The target is the single-stranded DNA-binding protein of Sutterella.

Target sequence: MASLNKVIILGNLGADPDIRESNGNAYGVIRVATSRRYKNRDGEATTETQWHSIAVYGRTAELAQQYLKKGSSALFEGRLRTRKYKDHEGFDRTVTEIVCESMQFVGSGKKKSEEQQETMDHLEEDVPF

Starting minibinder sequence: GREEIDEAAAMLLYDLDHGAEDYEESVEDVLEFPDLELDREDRDYLIEQLRGMREEFAEKGDEYMAEALEEVIEFVERYYPQ

Predicted structure:
């Protein structure tokens, strides 16, 4: 049996997480931007930005609400999930969503006072080409 | 463990809050991940979480969500009758 359904997103939040709760169970959506920089055919530096909606549940949703805000960086690992729903006009629709399975804070590590960030991390975030 | 069951309950509520109207499909989809094998205690815990949600929506006067959660509970009972 060979199959894989994996999504990995490292990016920045475009808004505070939209987290809701009922009977102690949290859930919500995080909007995350990813960008890649490259040189186009004319040699010009170009940035492509994509937006992702990531569904979060349970402990992950609680942590997102507590620690993430607009502009925060985070790494999300999850999977694609397709479900059916009925829109406001009563039409049947299909949506494919990213379901978060794990989340890691980026740049907020347990480093007490920033002794100094690893220069390698900064260089790797810089996409020069 | 209980954290996975809490997440399943949250996923079901998320689906209902985002327009799901095929409750059996939602239950099947959420509970088939990843072969969540519920013993009787875990099944009862899931149902308890869903009933708590239903009660909260009923108290708010959200009859649609309360009725949807009741149907979801019935499908969970069918999937794990023990």

All structures and binding effects described here are computed predictions, not measurements.

The first variant carries E25L, in the binder's second helix, and is expected to be a weaker binder than the starting design. The glutamate rests against target K84, whereas leucine finds no lasting partner. Hydrogen bonds from binder Y14 to target E97 and from binder G19 to the backbone of target K86 also disappear, so the cost may extend beyond the edited site.

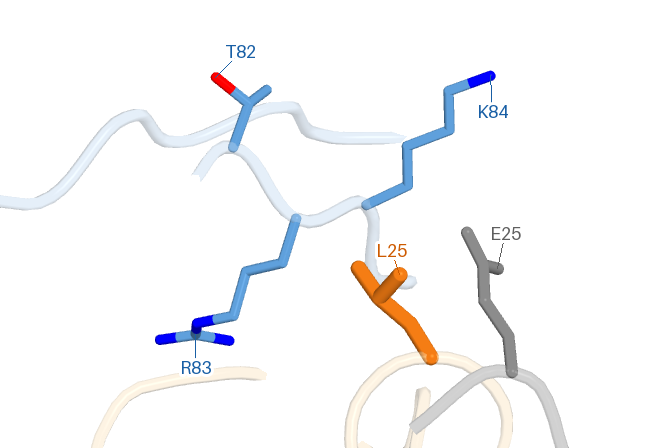
E25L beside target T82, R83 and K84, with the old side chain in gray, the new one in orange and target residues in blue. Only one of the repeated predictions is pictured each time, with dashes for its possible hydrogen bonds; some don't hold up in repeat predictions, and the text doesn't count them.

With E7W/M53H, predicted binding is weaker. In the first helix, tryptophan lies against target Y57 just as glutamate does. In the third, histidine adds hydrogen bonds to target S22 and N25, which methionine only leans on, but binder Q49 loses its backbone hydrogen bond with target N23. Neither edit can be blamed alone.

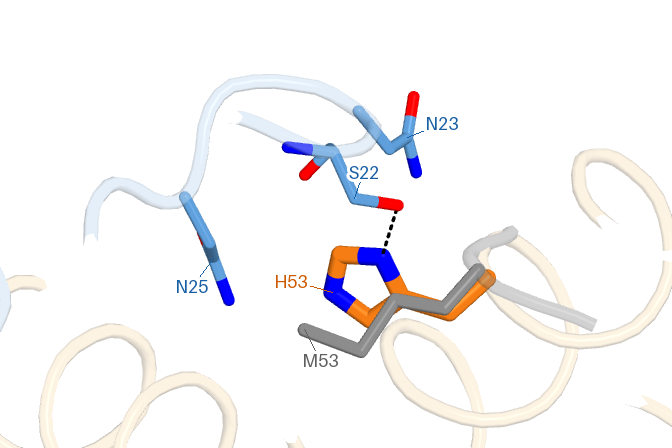
M53H with target S22, N23 and N25.

D17Q/M53E decreases predicted affinity sharply. Glutamine preserves the aspartate's contacts with target Y27 but, being neutral, cannot keep its salt bridge to target R20. That loss plausibly outweighs the new hydrogen bonds from binder E53 to target S22 and N25, although placing a charge at position 53 may carry its own cost.

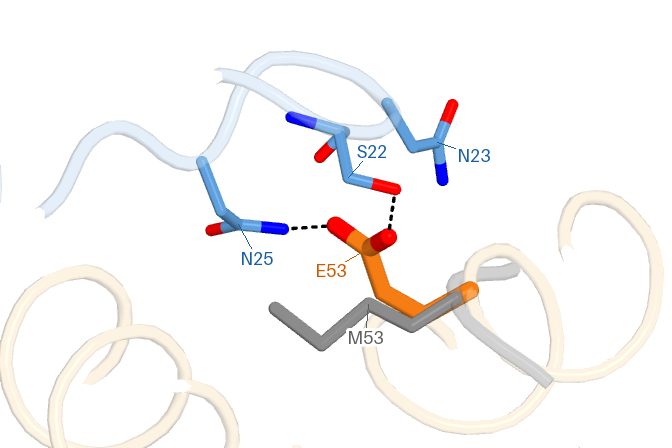
M53E beside target S22, N23 and N25.

The E56T variant is expected to be a weaker binder. From the third helix, glutamate reaches across to hydrogen-bond with target S22 and the backbone of target N23. Threonine only grazes these residues, which suggests that a polar group here also needs sufficient reach.

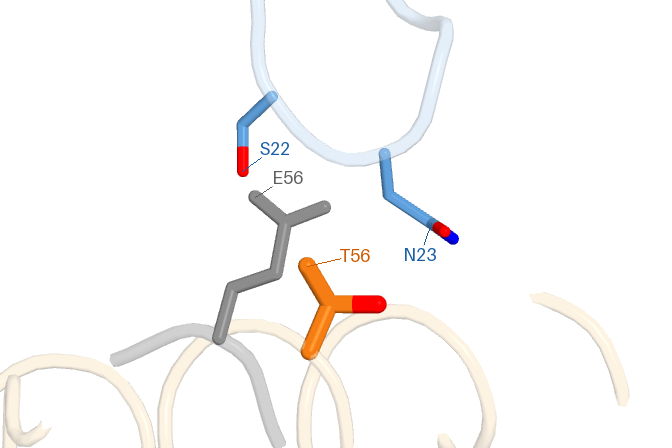
E56T with target S22 and N23.

For E4R/D29Y, predicted binding is much stronger, and this variant replaces the starting design as the incumbent. Position 4 has no persistent target contact before or after. In the second helix, position 29 trades a salt bridge with target R81 for a tyrosine that lies against R81 and hydrogen-bonds to target R79. An aromatic ring suits arginine's flat guanidinium group and may explain the gain, but a contribution from E4R cannot be excluded.

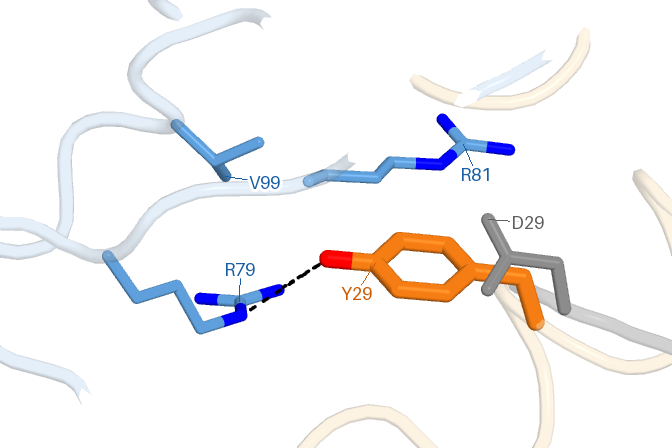
D29Y among target R79, R81 and V99.

E48S leaves predicted affinity essentially unchanged, and the incumbent stays. Either side chain at this third-helix position merely brushes target N23, so there appears to be little to gain or lose.

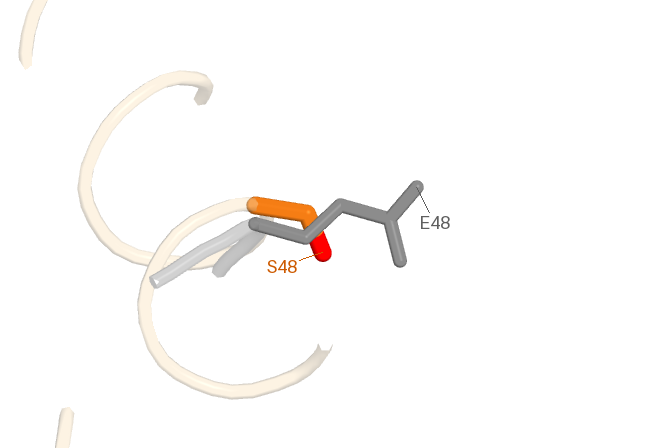
E48S, with no target residue near enough to be drawn.

Predicted affinity decreases with H18R/Y29D. Arginine keeps the histidine's backbone hydrogen bond with target R83 and also settles against that residue, bringing like charges together. Aspartate restores the salt bridge to target R81 at the expense of the tyrosine's contacts. The result fits a preference for tyrosine at position 29, though either edit could be responsible.

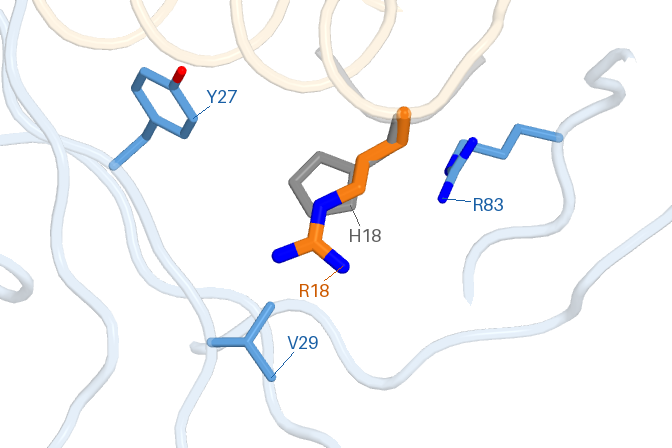
H18R with target Y27, V29 and R83.

The Y14D/Q49E variant is expected to be a much weaker binder. From the first helix, Y14 spreads across target Y27, V29, A55, Y57 and E97 and hydrogen-bonds to E97. Aspartate reaches only the target tyrosines, and the backbone link between binder G19 and target K86 is lost too. Since binder E49 retains the glutamine's hydrogen bonds with target N23 and N25, removal of the ring is the likelier cause.

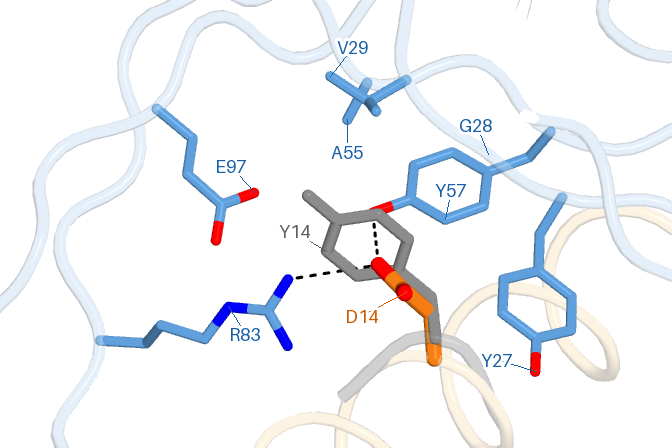
Y14D amid target Y27, G28, V29, A55, Y57, R83 and E97.

With Q49F/M53K, predicted binding is far weaker. Phenylalanine touches target N25 but gives up the glutamine's hydrogen bonds with target N23 and N25. Lysine exchanges methionine's packing for hydrogen bonds to target S22, while binder E56 loses part of its hold on S22 and N23. Together, the edits seem to unsettle the polar network along the third helix.

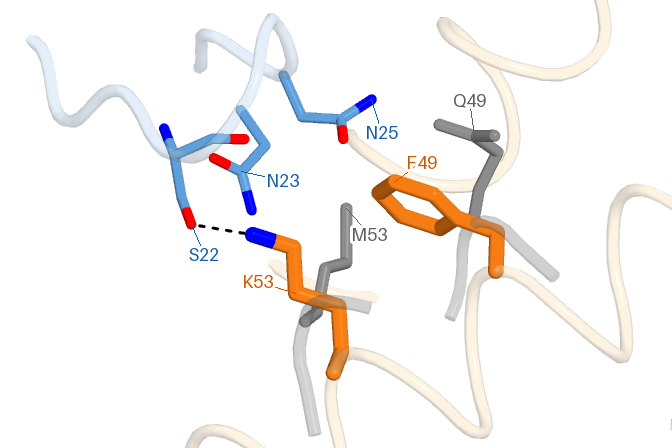
Q49F and M53K beside target S22, N23 and N25.

P34L increases predicted affinity and is carried forward in the new incumbent. Neither residue makes sustained contact with the target, but the rest of the second helix engages differently. Binder E25 and E32 gain salt bridges to target R81 and R79, respectively, and binder F33 meets target V99, although binder Y29 loses its hydrogen bond to R79. Proline lacks a backbone amide hydrogen and often distorts helices, so replacing it may let this one seat more favorably.

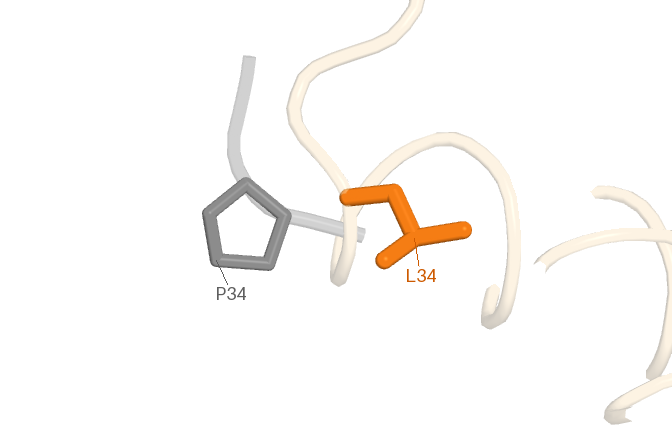
P34L, with no target residue close enough to appear.

E25L/E48D brings a large decrease in predicted affinity. Leucine forfeits the newly formed salt bridge to target R81 and only skims target K84, and binder Y29 shifts from R81 to target R83. Position 48 remains at the fringe of target N23. Given the earlier result for E25L alone, the missing carboxylate at position 25 is the probable cause.

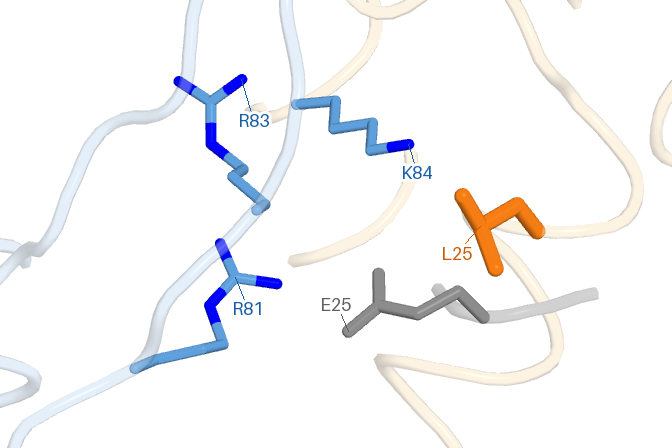
E25L with target R81, R83 and K84.

The variant with H18V is expected to be a weaker binder. At the end of the first helix, valine offers target R83 simple packing in place of a backbone hydrogen bond, and neighboring binder G19 loses its backbone bond to target K86. A beta-branched side chain may disfavor the local conformation that these bonds require.

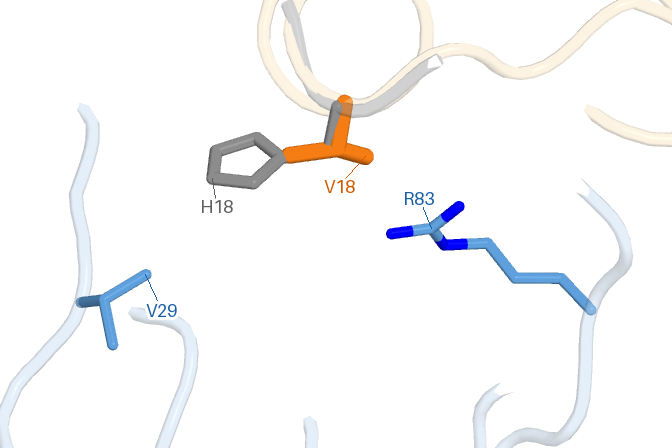
H18V beside target V29 and R83.

Predicted binding is weaker with Y29L. Leucine contacts target R83 instead of R81, and binder Y14 loses its packing against target A55 and E97. This single edit supports the value of tyrosine at position 29 and suggests that hydrophobic bulk does not substitute for a flat ring against R81.

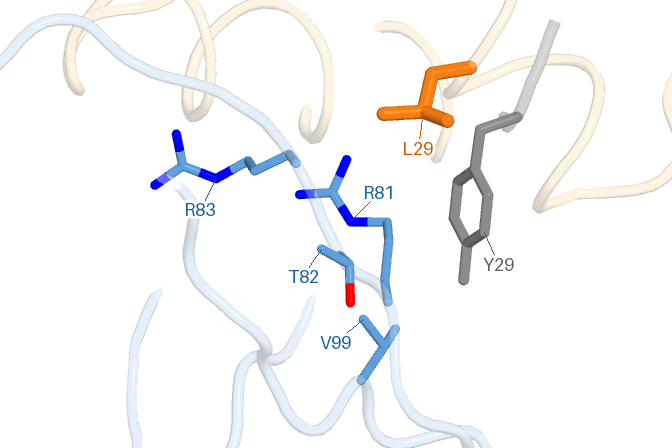
Y29L among target R81, T82, R83 and V99.

With M11Y, predicted affinity decreases steeply. Methionine in the first helix touches target Y57, and tyrosine extends that footprint to target R81 and V99. However, the salt bridges from binder E25 and E32 to target R81 and R79 both vanish. The ring may intrude on an arrangement of arginines that already serves the second helix well.

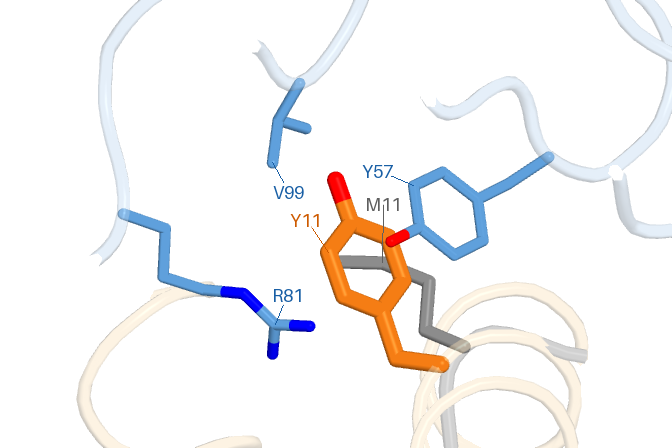
M11Y with target Y57, R81 and V99.

The A10W variant is expected to be a far weaker binder. Alanine in the first helix sits in glancing contact with target N25, A26, Y27, Y57 and G58. Tryptophan presses against N25, Y57 and G58 and hydrogen-bonds to N25, but binder Y14 parts from target V29, and binder E25 switches from target R81 to K84. The space is probably too tight to accept an indole without displacing other contacts.

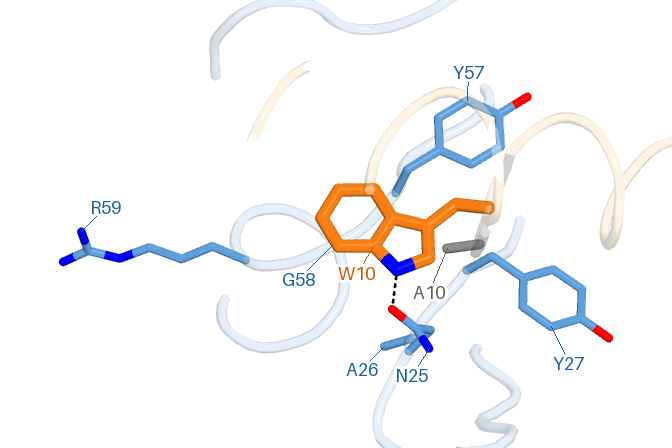
A10W amid target N25, A26, Y27, Y57, G58 and R59.

For M53S, predicted binding is stronger, and the variant becomes the incumbent. Serine replaces methionine's packing against target S22 and N25 with a hydrogen bond to S22, and binder L13 and F57 now reach S22 as well. Histidine, glutamate and lysine also hydrogen-bond to S22, so serine's advantage may be its small size, which would let its neighbors approach. The comparison is tentative, because each of those larger residues comes with a second edit.

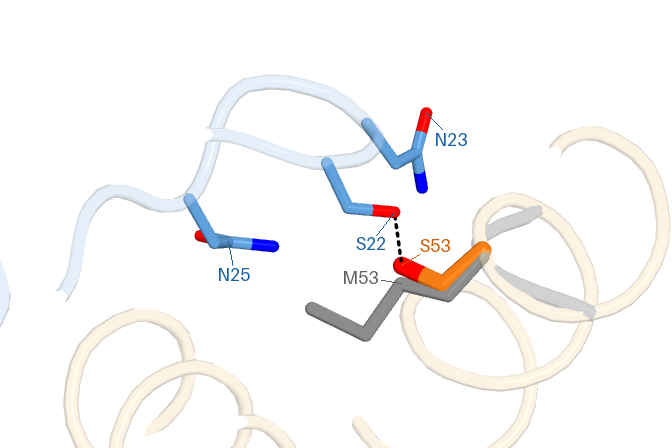
M53S with target S22, N23 and N25.

D6Q/E25W decreases predicted affinity. Position 6 stays in marginal contact with target N25. Tryptophan lies along target R83 and K84 but surrenders the salt bridge to target R81, while binder D17 loses its contacts with target Y27. As with leucine, the result suggests that position 25 is better served by an acid.

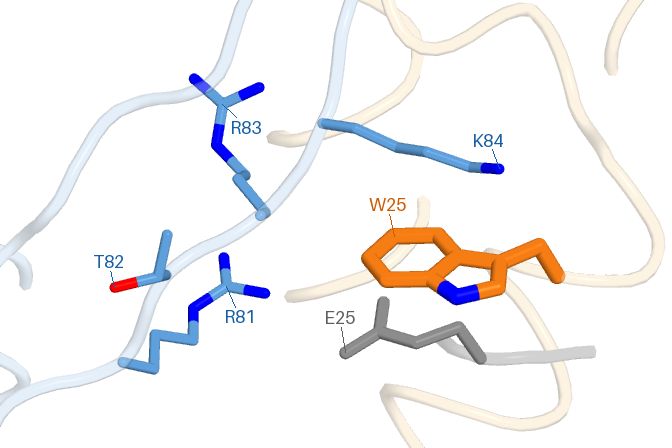
E25W beside target R81, T82, R83 and K84.

The best design overall carries E4R/D29Y/P34L/M53S. Its interface is modelled with confidence, and it is expected to be a much stronger binder than the starting design.

Final sequence: GRERIDEAAAMLLYDLDHGAEDYEESVEYVLEFLDLELDREDRDYLIEQLRGSREEFAEKGDEYMAEALEEVIEFVERYYPQ

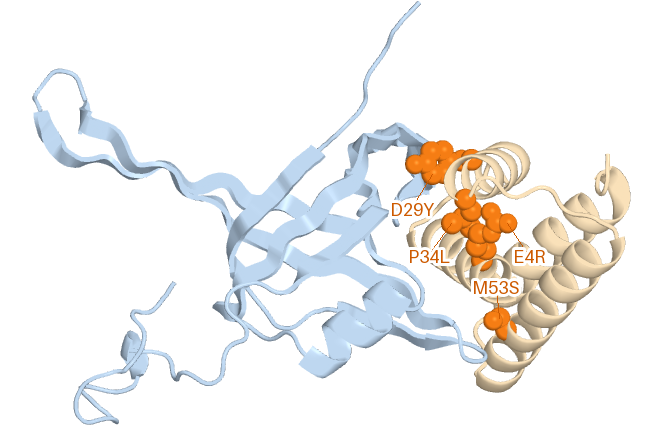
The final complex, with the target in pale blue, the binder in pale orange and side chains that differ from the start as orange spheres.

Against this target, the predictions favor a binder that combines well-placed aromatic rings with acids facing the arginines of the target's strands. On the first helix, that means tyrosine at position 14, covering the target surface around Y27, V29, A55 and Y57 and hydrogen-bonding to E97, with aspartates at 15 and 17 paired to target R81 and R20. Binder H18 and G19 supply backbone hydrogen bonds to target R83 and K86 that appear worth preserving.

On the second helix, the favored arrangement has glutamate at 25 and tyrosine at 29 sharing target R81, glutamate at 32 and phenylalanine at 33 engaging target R79, and leucine rather than proline at 34. On the third, the polar patch around target S22 and N23 is best met by a small serine at 53 and a long glutamate at 56, with glutamine retained at 49.

The predictions argue against large aromatics at binder positions 10 and 11, hydrophobic replacements for the acid at 25, valine at 18, and removal of the rings at 14 and 29. Added bulk that wins new contacts while displacing established salt bridges or backbone hydrogen bonds tends to lower predicted affinity.